# Minibinder designs against a bacterial thioesterase domain-containing protein

The binder covered an exposed strand on a bacterial thioesterase domain-containing protein, along with the adjoining loops and part of a nearby helix.

Target sequence: MEHVATVRVIFGDTDAAGIVYYGNYLRWFEVGRAELMRRKGFSYLDTMERGVLLPVIESGALYHASARYDDVLRIHAEVRDVRGVRLTFGYRIERDDGTTLATGHTVHAFTGRDGRPVRPPAEFRALSLSNDISRKEGD

Starting minibinder, 69 residues: LEVKVDEKQLPFEVREKFEGNAIRLTIKQEKKNADGSYFFEEDITVKGDKEPELISKKDNEFTYLVPLN

A model of the two together, with the target as the first chain:
Amino acid sequence: MEHVATVRVIFGDTDAAGIVYYGNYLRWFEVGRAELMRRKGFSYLDTMERGVLLPVIESGALYHASARYDDVLRIHAEVRDVRGVRLTFGYRIERDDGTTLATGHTVHAFTGRDGRPVRPPAEFRALSLSNDISRKEGD
Amino acid sequence: LEVKVDEKQLPFEVREKFEGNAIRLTIKQEKKNADGSYFFEEDITVKGDKEPELISKKDNEFTYLVPLN
Repeated sequence: MEHVATVRVIFGDTDAAGIVYYGNYLRWFEVGRAELMRRKGFSYLDTMERGVLLPVIESGALYHASARYDDVLRIHAEVRDVRGVRLTFGYRIERDDGTTLATGHTVHAFTGRDGRPVRPPAEFRALSLSNDISRKEGD
Repeated sequence: LEVKVDEKQLPFEVREKFEGNAIRLTIKQEKKNADGSYFFEEDITVKGDKEPELISKKDNEFTYLVPLN
């Protein structure tokens, strides 16, 4: 997995005791996958303009330890699987002291604006040819 | 959709699967508590726009159906 983003926990992320709401990890997963795909040269906005959406259809997160106000979080992400009309990301979120806070995944479907499955754009299908091998950067 | 579990219940897993007009939400405690028990329903708070329905419970795993608009 690649470290793709760093965030600092603010009061808006926490309950009254300063402990992060667990739903915020899903938001940080989104930060992670958006930055990962940006680094790979993908534009979600261009994809949406072509009428192709990537709604989340499934998520899973394993929460290992708590995060608190002012913790610095390192967000790691990877493309795990591109198969048929589905795209799966994996995530790990750690505090800057090296403590793993959460691990997880999201499954996305390629859909049209009407919500029906559609064939993935060619650039996304190309990810499946390199997905099971860590792509070495020589571009 | 909000899920709260006391930090004494760490680690735990949350899965969400979209099933048409609802989310299937599964919460699973990975390790037994010190007394050999798993968490109880009272240890979990699930809060959504509409009232969640508990549809399954096991020793370490609770499943809710959370309606969508």

All structures and shifts in binding described here were computed, and none was confirmed by measurement.

The binder's second strand paired with the target's strand, with binder Phe12, Val14, Glu16 and Phe18 making backbone hydrogen bonds to target Tyr63, Ala61, Ser59 and Ile57, respectively. Binder loop residues Glu7, Leu10 and Glu30 added further contacts. Each mutant was built on the current lead, initially the starting design, and its changes were kept only if it replaced that lead.

1. E7D shortened the binder's loop residue Glu7, which formed a salt bridge with target Arg68. Checked in silico, it looked like a wash for predicted binding and was not kept. Asp7 only grazed target Ile19, Tyr22 and Ser66, so the lost salt bridge seemed to have been worth little in this design.

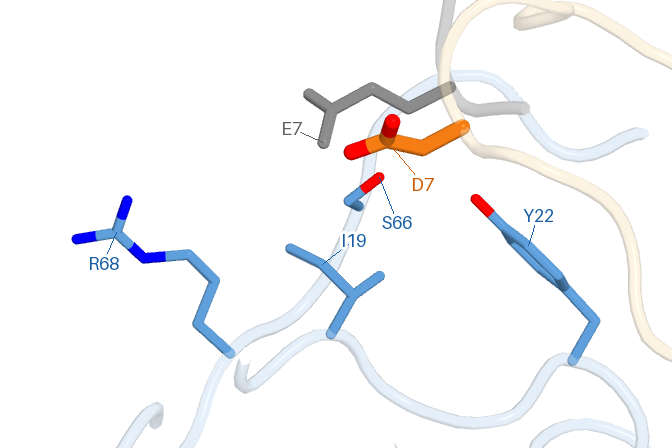
E7D beside target Ile19, Tyr22, Ser66 and Arg68, with the old side chain gray, the new one orange and target residues blue. The close-ups each come from a single predicted structure, whose polar contacts are dashed; a bond that most other predictions lack is treated as absent in the text.

2. F12Y added a hydroxyl to binder Phe12, whose ring rested against target Tyr22 and Tyr63. Its predicted binding was about indistinguishable from that of the current lead, which stayed. Tyr12 kept the backbone bond and packing with target Tyr63 but no longer packed against Tyr22, while binder Glu7 gained contact with target Ser66. The site apparently tolerated either aromatic ring.

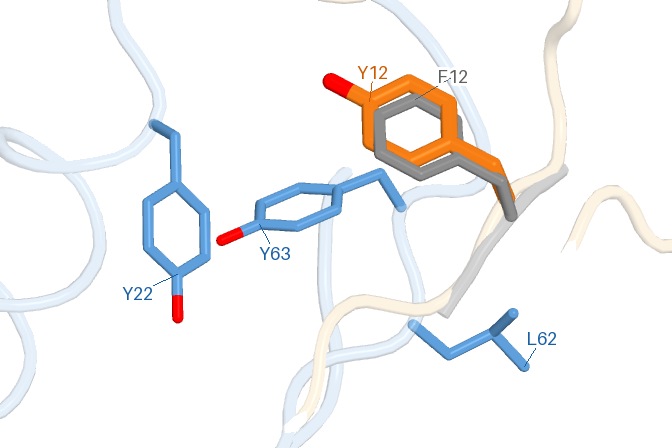
F12Y with target Tyr22, Leu62 and Tyr63.

3. F12R+R15E put a charge in place of the same ring and reversed the charge of binder Arg15, a second-strand residue that brushed target Ser59 and Gly60. Relative to the current lead, it was predicted to bind far worse. The binder could not be placed reliably. Arginine may have been a poor substitute against the target's tyrosines, but neither change was tested alone.

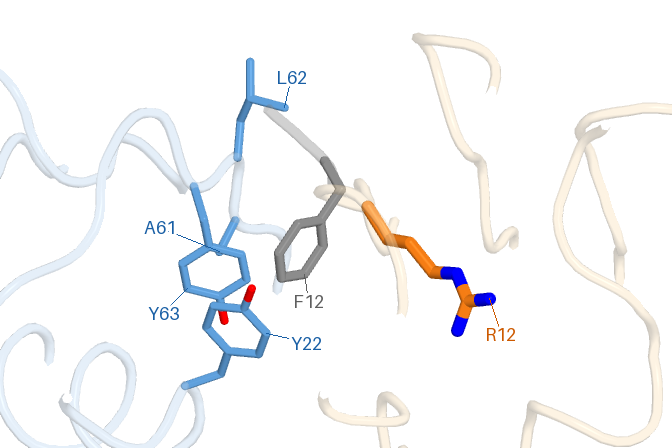
F12R with target Tyr22, Ala61, Leu62 and Tyr63.

4. K4I+E16Q changed binder Lys4, which skimmed target Asp15 from the first strand, and binder Glu16, backbone-bonded to target Ser59. In silico, it looked like an upgrade in predicted binding and became the current lead. Ile4 made no lasting target contact, and Gln16 kept the backbone bond. Isoleucine's preference for strands or the removal of charge might have helped, but the contacts at these positions did not explain the gain.

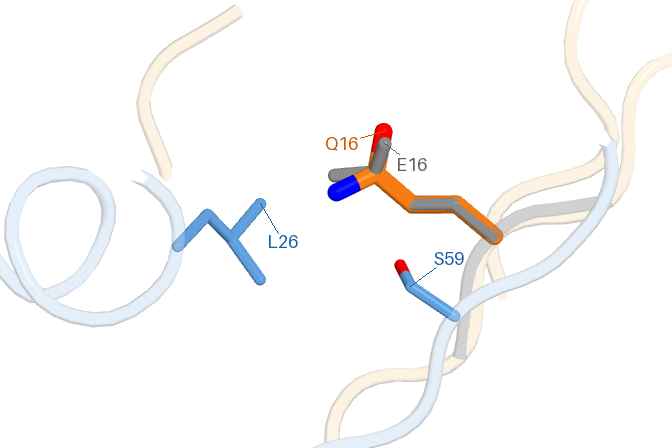
E16Q with target Leu26 and Ser59.

5. E7H replaced binder Glu7, which in the current lead hydrogen-bonded to target Ser66 as well as pairing with Arg68. The prediction flagged it as probably looser, and it was dropped. His7 gave up those polar interactions and leaned on target Ile19, an exchange that apparently did not pay in this background.

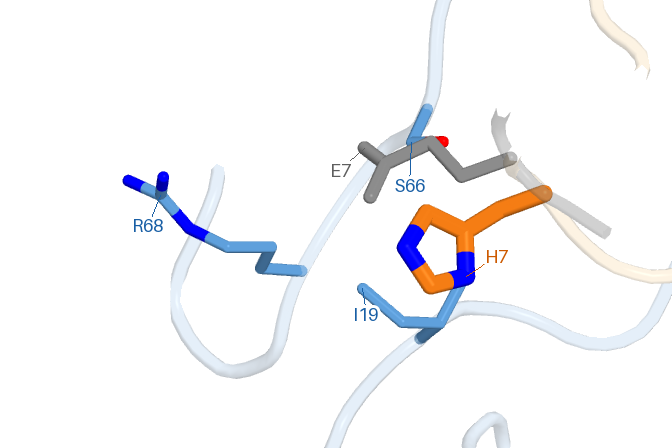
E7H with target Ile19, Ser66 and Arg68.

6. E2F+Q16L put hydrophobic side chains at binder Glu2, a first-strand residue lightly touching target Tyr21, and binder Gln16, paired with target Ser59. Relative to the current lead, it was expected to bind worse. Phe2 packed against target Tyr21 and Leu16 kept the backbone bond, but binder Glu30 lost its packing with target Leu62. That loss may have outweighed the new contact, though neither change could be singled out.

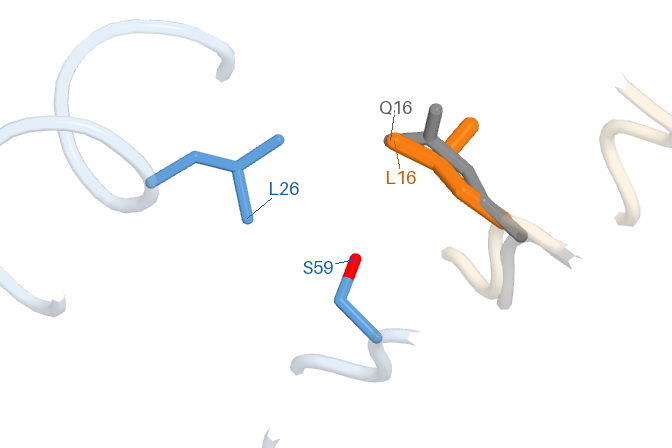
Q16L with target Leu26 and Ser59.

7. E7D+L10I altered the binder loop where Glu7 engaged target Ser66 and Arg68, and Leu10 nestled among target Tyr22, Tyr63, Ala65 and Ser66. Checked computationally, it looked like a downgrade. Asp7 only brushed target Ile19 and Ser66, while Ile10 lay against target His64 and Ala65 without packing on the tyrosines. Isoleucine branches closer to the backbone and may have fitted less well, although the earlier neutral result for E7D came from a different lead.

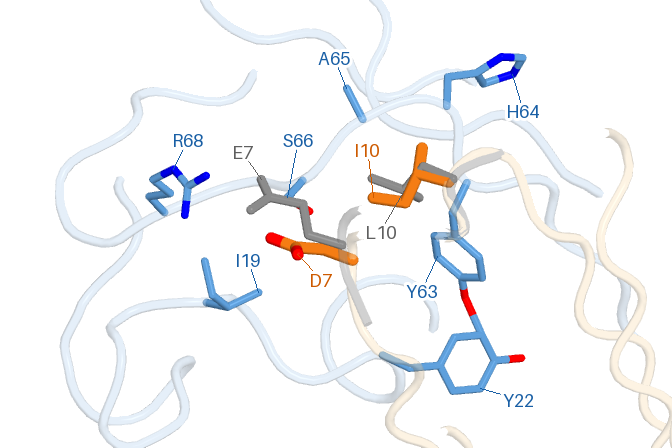
E7D+L10I with target Ile19, Tyr22, Tyr63, His64, Ala65, Ser66 and Arg68.

8. E7G+L10V+F12A removed the binder side chain that reached target Ser66 and Arg68, and shrank binder Leu10 and Phe12, which shared target Tyr22 and Tyr63. It was flagged as far looser than the current lead in predicted binding. No dependable bound arrangement emerged. Stripping so much from one patch plausibly left it unfilled, and glycine may also have made the loop more flexible.

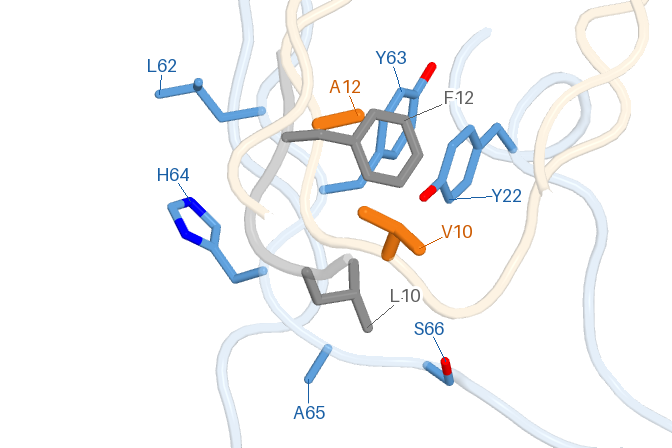
L10V and F12A with target Tyr22, Leu62, Tyr63, His64, Ala65 and Ser66.

9. Q16F+K17R changed binder Gln16, backbone-bonded to target Ser59, and its strand neighbor Lys17, which grazed target Ile57 and Glu58. Relative to the current lead, its modelled binding was worse. Yet Phe16 kept the bond and packed against target Leu26, Val56 and Ser59, Arg17 formed a salt bridge with target Glu58, and binder Arg15 settled onto target Gly60. These added contacts did not account for the decline.

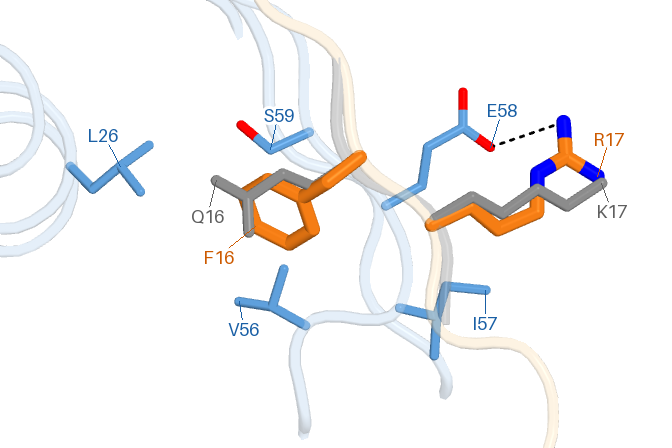
Q16F+K17R with target Leu26, Val56, Ile57, Glu58 and Ser59.

10. V3S+F12V changed binder Val3, in faint contact with target Tyr22 from the first strand, and removed the ring that binder Phe12 laid against target Tyr22 and Tyr63. The computed result looked like a downgrade. Ser3 skimmed target Gly23, and Val12 retained only its backbone bond. Binder Ile4 and Val5 gained packing on target Tyr21 and Tyr22, respectively, which probably could not make up for the ring.

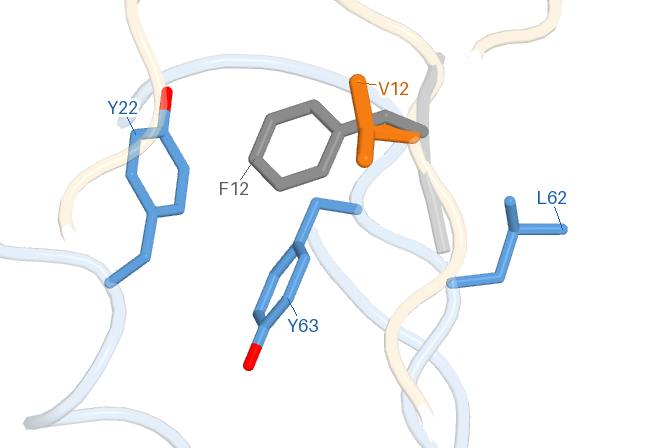
F12V with target Tyr22, Leu62 and Tyr63.

11. F18R replaced binder Phe18, which covered target Val56 and Ile57 at the far end of the paired strand. The prediction marked it as probably looser than the current lead. Arg18 held the backbone bond to target Ile57 but lost the packing, suggesting that this nonpolar patch was better served by a hydrophobic side chain.

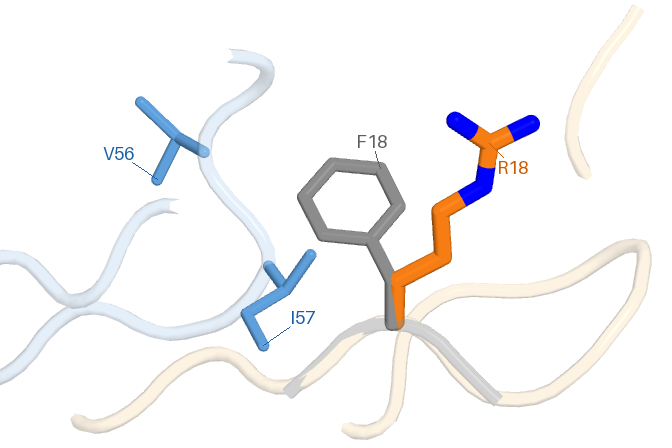
F18R with target Val56 and Ile57.

12. E7L+E13W exchanged binder Glu7, the partner of target Ser66 and Arg68, and binder Glu13, a second-strand residue just touching target Ala61 and Leu62. Relative to the current lead, it was predicted to bind far worse. Its position on the target was uncertain, so no new contacts could be trusted. Lost polar interactions, the bulk of tryptophan or both might have been responsible.

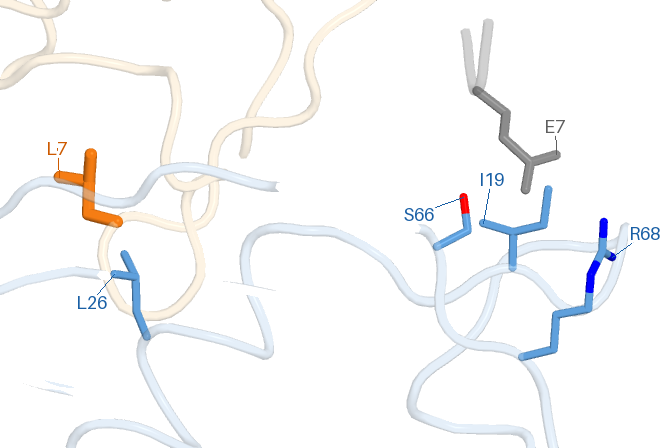
E7L, laid onto the earlier design's pose, with target Ile19, Leu26, Ser66 and Arg68.

13. E2I+P11L+F18Y changed binder Glu2, which brushed target Tyr21, binder loop residue Pro11, which grazed target Leu62, Tyr63 and His64, and binder Phe18, which covered target Val56 and Ile57. In silico, it looked like a large downgrade in predicted binding. Ile2 had no stable contact, Leu11 packed against target Leu62 and His64, and Tyr18 preserved the old contacts. However, binder Glu7 lost its bond to target Ser66, and binder Leu10 its packing on target Tyr63. Removing the rigid proline may have disturbed the loop, though that change was not isolated.

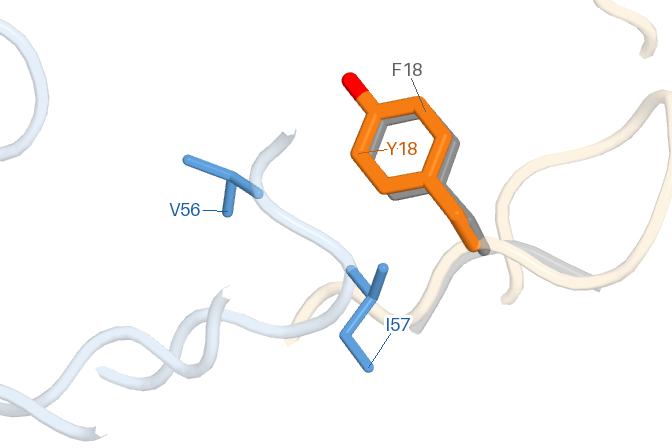
F18Y with target Val56 and Ile57.

14. P11I+F18L+E30D changed the same binder proline and phenylalanine and shortened binder Glu30, which rested on target Leu62. It was predicted to be far looser than the current lead. Ile11 packed against target Leu62 and His64, Leu18 kept target Ile57 but lost Val56, and Asp30 scarcely reached target Leu62. Binder Glu7 lost its polar interactions, and binder Leu10 again came off target Tyr63. The recurrence supported a role for the proline in shaping the loop, although the other changes could also have contributed.

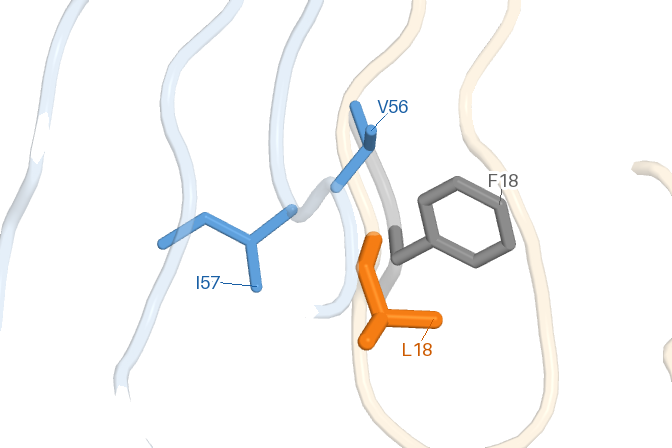
F18L with target Val56 and Ile57.

15. E7H+Q9L+F39L replaced binder Glu7, still engaged with target Ser66 and Arg68, and binder loop residues Gln9 and Phe39, neither in consistent contact with the target. Relative to the current lead, it was predicted to bind better, and it took over with all three changes. His7 packed against target Ile19 and Tyr22, while neither leucine made a lasting contact. Because E7H alone had fared worse, one or both leucines presumably helped indirectly, perhaps through the binder's fold or loop position.

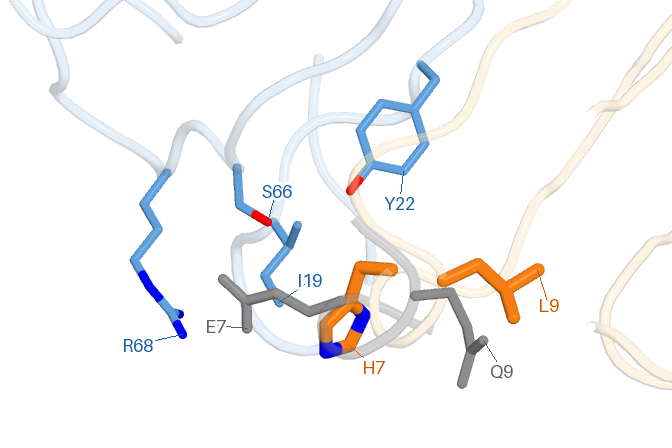
E7H and Q9L with target Ile19, Tyr22, Ser66 and Arg68.

16. V5I+H7D+F12V changed binder residues around target Tyr22: Val5 grazed it from the first strand, His7 packed against it and target Ile19, and Phe12 against it and target Tyr63. Checked computationally, it looked like a downgrade. Ile5 made no persistent contact, Asp7 hydrogen-bonded to target Ser66, and Val12 kept only its backbone bond. Binder Leu10 and Glu13 also lost packing on target Ser66 and Leu62, respectively. Reduced coverage of the tyrosines was a likely cause.

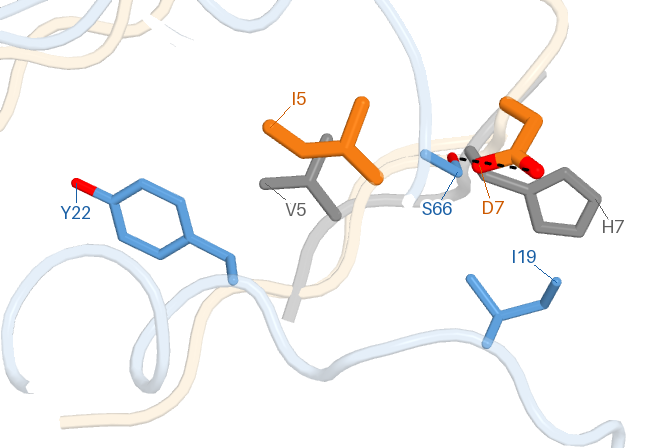
V5I and H7D with target Ile19, Tyr22 and Ser66.

17. F12V+E13V+F18N altered the binder's second strand, where Phe12 lay on target Tyr22 and Tyr63, Glu13 on target Leu62, and Phe18 on target Ile57. The prediction flagged it as far looser than the current lead. No reliable complex was obtained. With both rings gone, backbone pairing may have been insufficient to hold the strand, though the effect of E13V could not be separated.

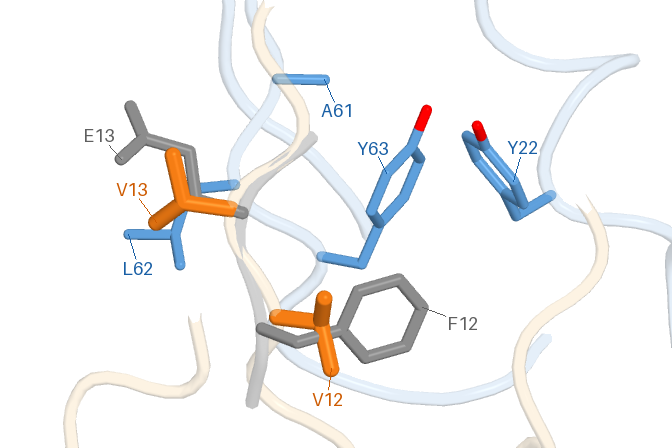
F12V and E13V with target Tyr22, Ala61, Leu62 and Tyr63.

18. F40K put a charged side chain at binder loop residue Phe40, which had no regular contact with the target. Relative to the current lead, it was predicted to bind better and became the new lead. Lys40 made no lasting target contact either, so direct contacts offered no explanation. Lysine may simply have suited that part of the binder better.

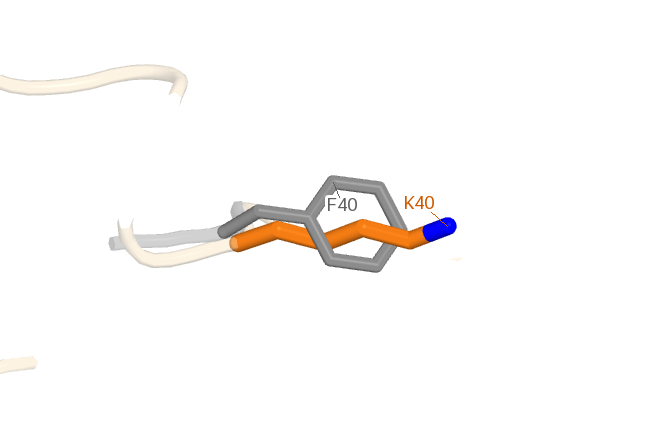
F40K, with no target residue close enough to be drawn.

The best design overall was this last lead, carrying K4I+E7H+Q9L+E16Q+F39L+F40K. It was predicted to bind far better than the start, and its interface was modelled with confidence.

Final sequence: LEVIVDHKLLPFEVRQKFEGNAIRLTIKQEKKNADGSYLKEEDITVKGDKEPELISKKDNEFTYLVPLN

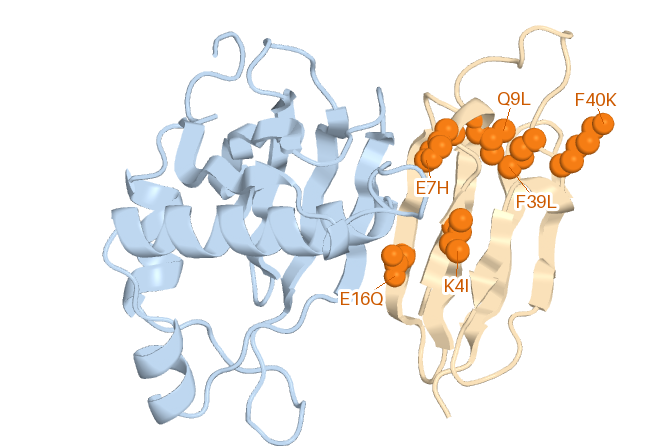
The final complex, with the target pale blue, the binder pale orange and side chains that differ from the start as orange spheres.

The predictions favored a binder strand paired through positions 12, 14, 16 and 18 with target Tyr63, Ala61, Ser59 and Ile57, supported by hydrophobic packing at both ends. At binder position 12 they favored an aromatic ring, with phenylalanine and tyrosine about equal, and at 18 phenylalanine over target Ile57. Binder Leu10 covered target Tyr22 and Tyr63, probably held in place by binder Pro11. Glutamine at binder position 16 featured in every improved design, whereas histidine at 7 was favored only alongside Q9L+F39L. Binder Val14, never varied, lay on target Tyr63, and binder Glu13 and Glu30 on target Leu62.

The predictions disfavored mutants with small or charged side chains at binder position 12, arginine or asparagine at 18, large hydrophobic residues at 16, or no proline at 11, although most of that evidence came from combined changes. Extra contacts did not guarantee better predicted binding, and every gain included a residue with no consistent target contact. The favored designs preserved the paired strand and its hydrophobic anchors while varying the binder around them.